Researcher: A tyrosine stands on a helix at this site, near a proline, a phenylalanine and several aliphatic side chains. The target is a NUDIX domain-containing protein from Cytophagales, possibly a single domain, and the binder is a 70-residue minibinder.

Target sequence: MMPREQKILPAVSAAIFNDQGHVLLQQRRDTGKWCIISGHVEFGETVEDAMLREIREEINTAAEIIRLIGVYSMPAFATYDHTDHRVQYITSYFEVKLLEVPDISFTNAETRAWRFFSPDALPADLDQVNPYWLVDALNKQSVFIR

Starting binder: HRSGGEEREERMEELIRLISRLYVLVYLLRQAAREIAGGDPEAAEEFMELAKKAEEALAKAEEVIKENFQ

Modeller: That tyrosine is the target's Y132, and the binder faces it with two helices. Nothing here is assayed, so every structure and every effect on binding is a model's prediction. Each trial is compared with the parent sequence, the best design up to that point.

Researcher: Rate I to T at position 16 with S to F at position 20 for affinity.

Modeller: Negative, most likely. On the first helix, the binder's S20 hydrogen-bonds to the backbone of target P131. F20 reaches more hydrophobic residues, including target L122, W133 and L134, but cannot make that bond, and binder V24 loses target V135 and L138. T16 loses target V129. The ring may crowd its neighbours, though the substitutions are not tested separately.

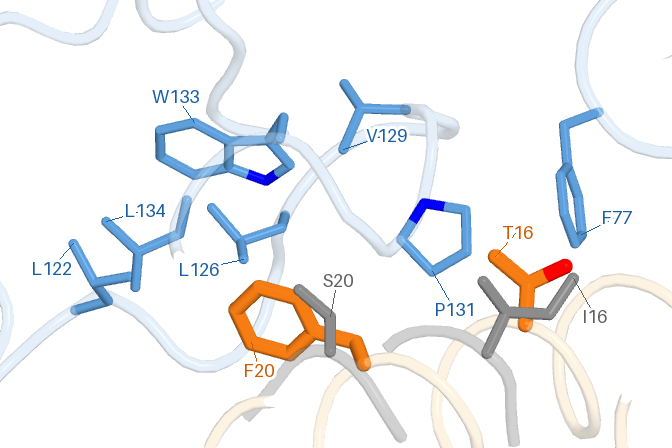
S to F at position 20 and I to T at position 16 near target F77, P131 and L134, with old side chains gray, new ones orange and target residues blue. The close-ups each come from a single predicted structure, whose polar contacts are dashed; only those that persist from model to model count as bonds in the text.

Researcher: Would E to D at position 62 with K to R at position 66 be a step backward?

Modeller: Yes, predicted binding worsens. Both sit on the second helix. The shorter D62 keeps the hydrogen bond to target Y132 but no longer reaches target F77, while R66 rests against target M74 as lysine does. Losing cover over F77 may be the cost.

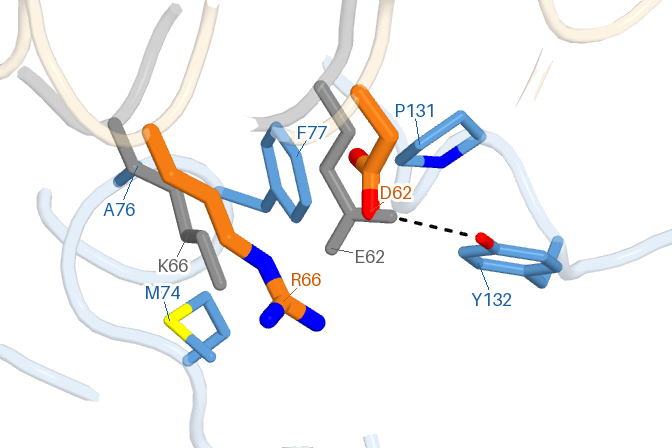
E to D at position 62 and K to R at position 66, near target M74, F77 and Y132.

Researcher: What would you expect from Y to L at position 23 with E to V at position 62?

Modeller: Expect stronger binding, probably. Both old side chains hydrogen-bond to target Y132. The new ones give that up, keep their packing partners and add target P131, while binder K66 gains target F77. This patch seems to prefer a close nonpolar fit to polar bonds. The pair enters the parent sequence.

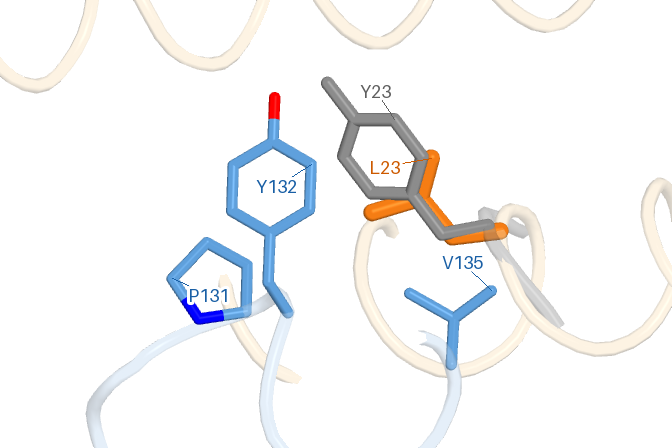
Y to L at position 23, beside target P131, Y132 and V135.

Researcher: Does R to L at position 21 with K to Y at position 66 cost us anything?

Modeller: Yes, the prediction loses binding. Binder R21 hydrogen-bonds to the backbone of target P123, whereas leucine has no side-chain donor and finds no lasting partner. Y66 keeps target M74 but trades F77 for P75 and A76. Either loss could matter.

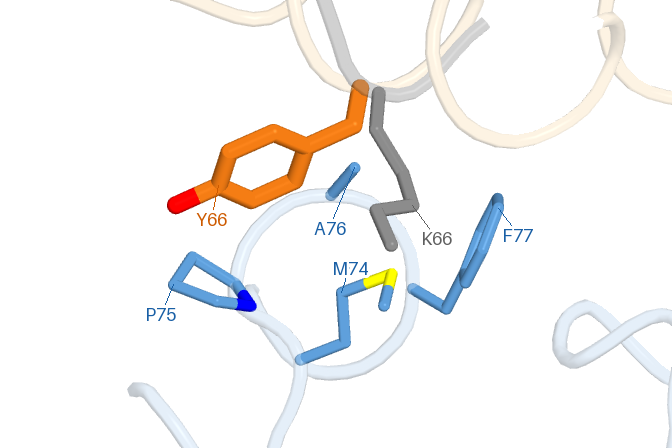
K to Y at position 66, near target M74, P75, A76 and F77.

Researcher: How do you rate L to K at position 23 with F to I at position 69?

Modeller: Strongly negative, most likely. The model cannot place this binder reliably, so there are no new contacts to read. In the parent sequence, L23 lies against target P131, Y132 and V135, and F69 against target P75, A76 and T79. Burying a charge at position 23 is a plausible cause.

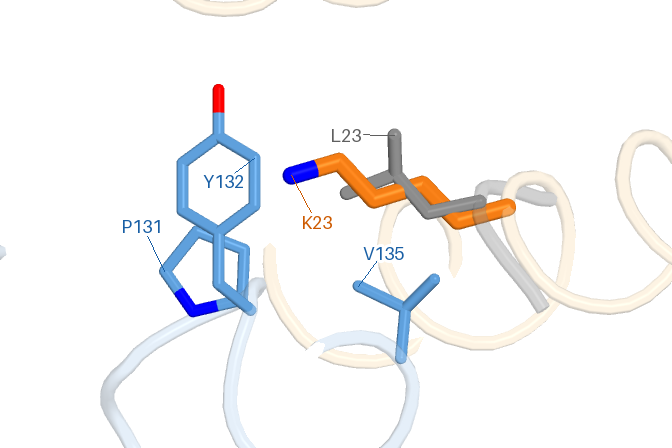
L to K at position 23, laid onto the earlier design's pose beside target P131, Y132 and V135.

Researcher: Would I to V at position 16, V to W at position 62 and K to V at position 66 set us back?

Modeller: Yes, modelled binding worsens greatly. V16 and W62 keep the same partners, but V66 loses target M74 and only grazes F77, and binder I65 loses F77 too. Perhaps the bulky tryptophan holds the second helix away from that loop.

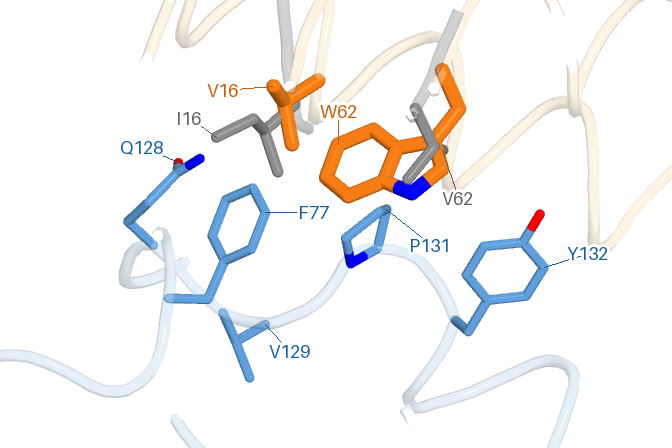
V to W at position 62 and I to V at position 16, near target F77, P131 and Y132.

Researcher: What should we expect from V to L at position 24 with Q to I at position 70?

Modeller: Expect much weaker binding, likely. L24 meets target P119, L134 and V135 as valine does, but binder L23 and Y27 both lose V135, suggesting that the extra carbon props the helix up. The terminal I70 makes a backbone hydrogen bond to target R86, which glutamine only brushes, without rescuing the design.

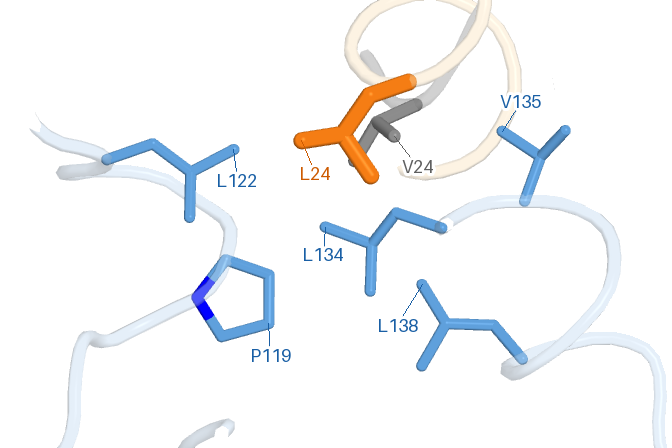
V to L at position 24, among target P119, L134, V135 and L138.

Researcher: Is there a cost to R to M at position 21 with L to W at position 23?

Modeller: Yes, binding is predicted to fall. M21 gives up the bond to the target's P123 backbone and hardly reaches L122. W23 keeps target Y132 and V135 but loses P131, so the larger side chain buys no new partner.

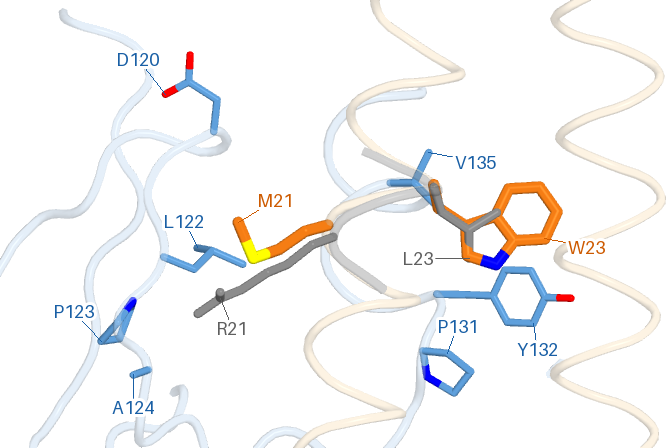
L to W at position 23 and R to M at position 21, near target L122, P123, Y132 and V135.

Researcher: Rate L to K at position 23 with L to I at position 25.

Modeller: Very negative, most likely, again without a trustworthy binding arrangement. L25 rests against target D120 in the parent sequence, and what isoleucine does there is unknown. Both designs with K23 fare this way, which points toward the charge without isolating it.

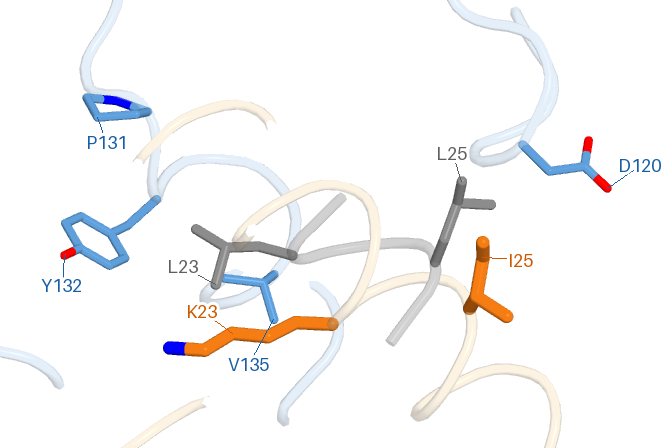
L to K at position 23 and L to I at position 25, near target D120, Y132 and V135.

Researcher: Would I to L at position 65 with F to W at position 69 be a step backward?

Modeller: No, the prediction is more like standing still. L65 covers target F77 as isoleucine does. W69 retains target P75, A76 and T79 and adds a hydrogen bond to the P75 backbone, with no evident benefit. The parent sequence stays.

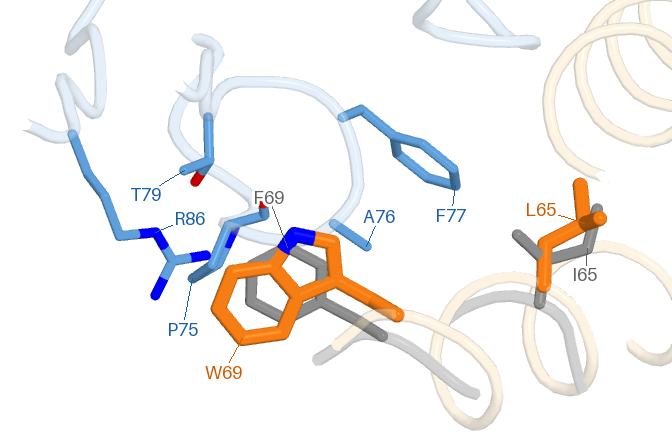
F to W at position 69 and I to L at position 65, near target P75, A76, F77 and T79.

Researcher: What would you expect from R to M at position 21 with I to T at position 65?

Modeller: Expect far weaker binding, likely. M21 holds no consistent contact, and the smaller, polar T65 only skims target A76 and F77. Binder S20 also loses its bond to target P131. Loosening both helices at once may explain the size of the drop.

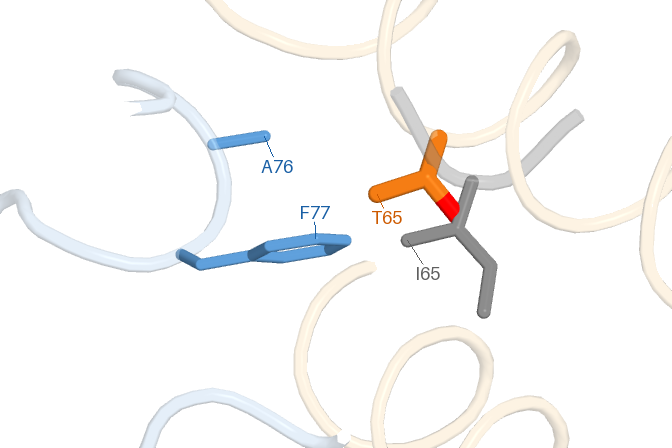
I to T at position 65, beside target A76 and F77.

Researcher: Does I to T at position 16 with R to D at position 17 cost any binding?

Modeller: No, it gains predicted binding. T16 keeps target F77 and P131. Binder R17 lies against target L126 but near the positive K33, and D17 removes that repulsion and hydrogen-bonds to target Q128. Charge relief is a reasonable explanation. Both are carried forward, and T16's success here makes F20 the likelier culprit in the first trial.

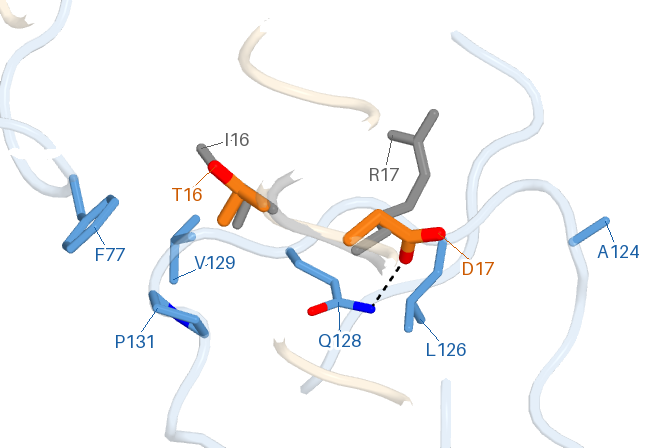
I to T at position 16 and R to D at position 17, near target F77, L126, Q128 and P131.

Researcher: Rate L to F at position 28, A to H at position 59 and F to T at position 69.

Modeller: Positive, most likely. F28 adds target P119 to its contact with D120. A59 scarcely reaches target Y132, whereas H59 lies against it and forms a hydrogen bond. T69 retains only target A76. The gains seem to outweigh that loss, though no single substitution can claim the credit. All three join the parent sequence.

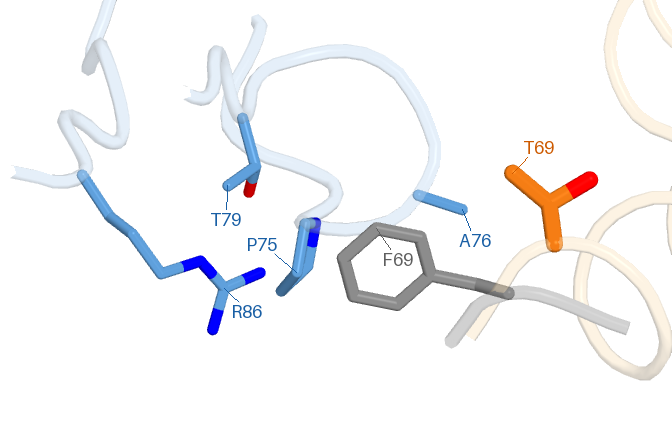
F to T at position 69, near target P75, A76 and T79.

Researcher: Would R to E at position 11 with Y to H at position 27 move us backward?

Modeller: No, modelled binding stands about still. Position 11 has no stable target contact with either charge. H27 stays against target L138 but loses tyrosine's bond to its backbone and the contact with N139, so those appear dispensable. Neither is adopted.

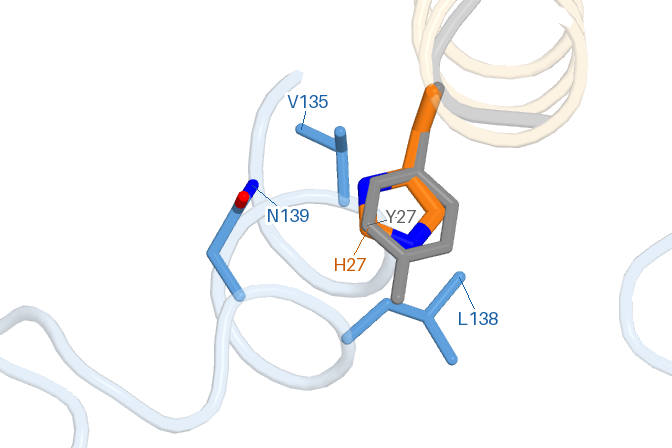
Y to H at position 27, near target V135, L138 and N139.

Researcher: What would you expect from Y to H at position 27, K to E at position 66 and T to F at position 69?

Modeller: Expect roughly unchanged binding. H27 again keeps only target L138. E66 holds target M74 but loses A76 and F77, while F69 regains P75 and T79. These shifts may cancel, or each may matter little. The parent sequence is retained.

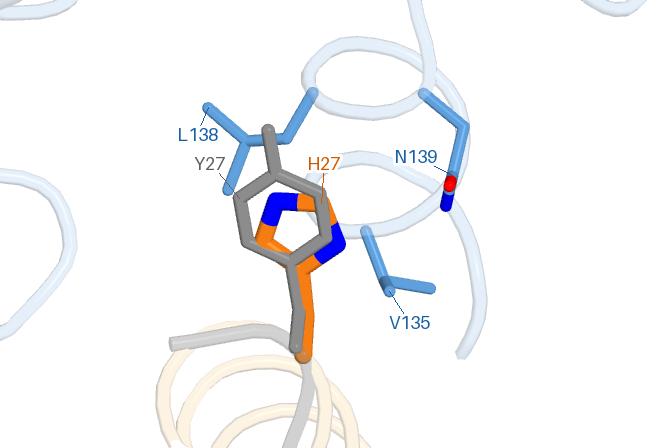
Y to H at position 27, beside target L138 and N139.

Researcher: Do L to I at position 23, R to N at position 30 and I to V at position 65 cost us anything?

Modeller: Yes, much predicted binding is lost, and no dependable complex emerges. In the parent sequence, L23 meets target Y132 and V135, R30 just brushes target N139, and I65 covers target F77. Isoleucine branches nearer the backbone than leucine and may fit poorly, but there are no contacts to confirm that.

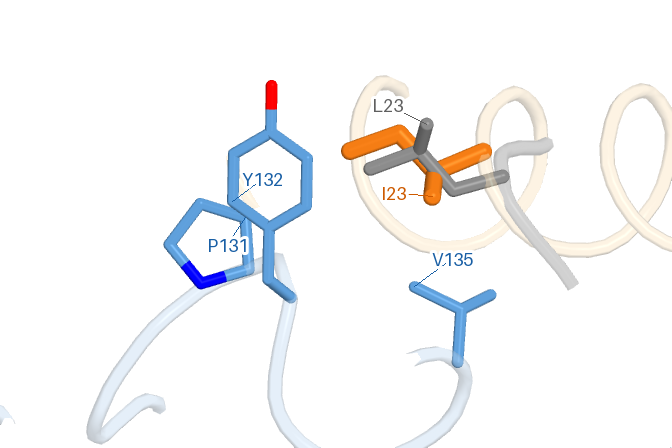
L to I at position 23, beside target P131, Y132 and V135.

Researcher: Rate H to E at position 59 with I to V at position 65.

Modeller: Null, most likely, so the parent sequence stands. E59 still lies against target Y132 without the hydrogen bond, and V65 still covers target F77. Valine's being tolerated here shifts suspicion in the previous trial toward I23 or N30.

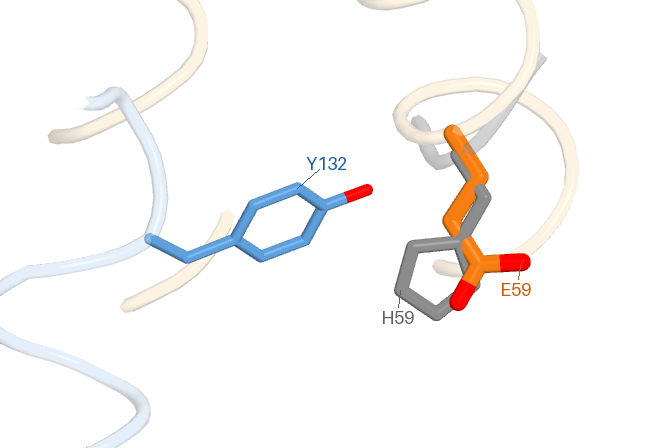
H to E at position 59, beside target Y132.

Researcher: Would R to A at position 21, Y to H at position 27 and A to M at position 61 be a step backward?

Modeller: Yes, computed binding worsens. A21 loses arginine's bonds to the backbone of target L122 and P123, and binder V24 loses target P119. H27 keeps target L138 and N139 without the hydrogen bond, and position 61 stays clear of the target. Since H27 is tolerated elsewhere, losing R21 is the likeliest cause.

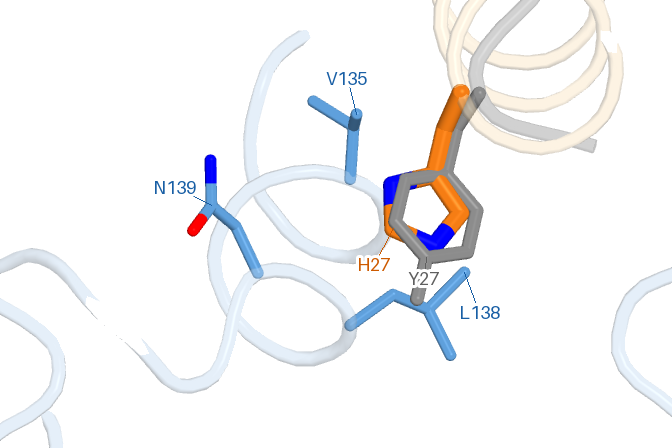
Y to H at position 27, with target V135, L138 and N139.

Researcher: Which design comes out best, and what does this target want?

Modeller: The design from the thirteenth trial, with T16, D17, L23, F28, H59, V62 and T69 as its substitutions. It is predicted to bind far better than the start, with a confidently modelled interface.

Final binder: HRSGGEEREERMEELTDLISRLLVLVYFLRQAAREIAGGDPEAAEEFMELAKKAEEALHKAVEVIKENTQ

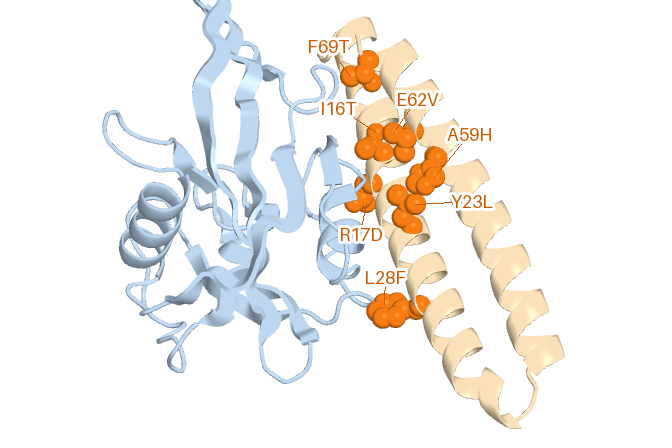
The final complex, with the target pale blue, the binder pale orange and side chains that differ from the start as orange spheres.

Modeller: The predictions favor modestly sized nonpolar side chains at the centre: binder L23 against target Y132 and V135, V24 against P119, L134, V135 and L138, V62 against F77, P131 and Y132, and an aliphatic residue at position 65 over F77. They also favor keeping S20 and R21, which hydrogen-bond to the target's backbone; every design lacking either fares worse.

Around that centre, the favored design has aspartate replacing the positive charge at position 17, phenylalanine at 28 against target P119 and D120, and a side chain at 59 long enough to reach Y132. Binder positions 27, 59 and 69 tolerate some variety, and their hydrogen bonds seem optional.

The predictions argue against lysine, isoleucine or tryptophan at position 23, extra bulk at 20, 24 or 62, and threonine at 65. These lessons are inferred from combined substitutions, and whether any of the designs really binds is unknown.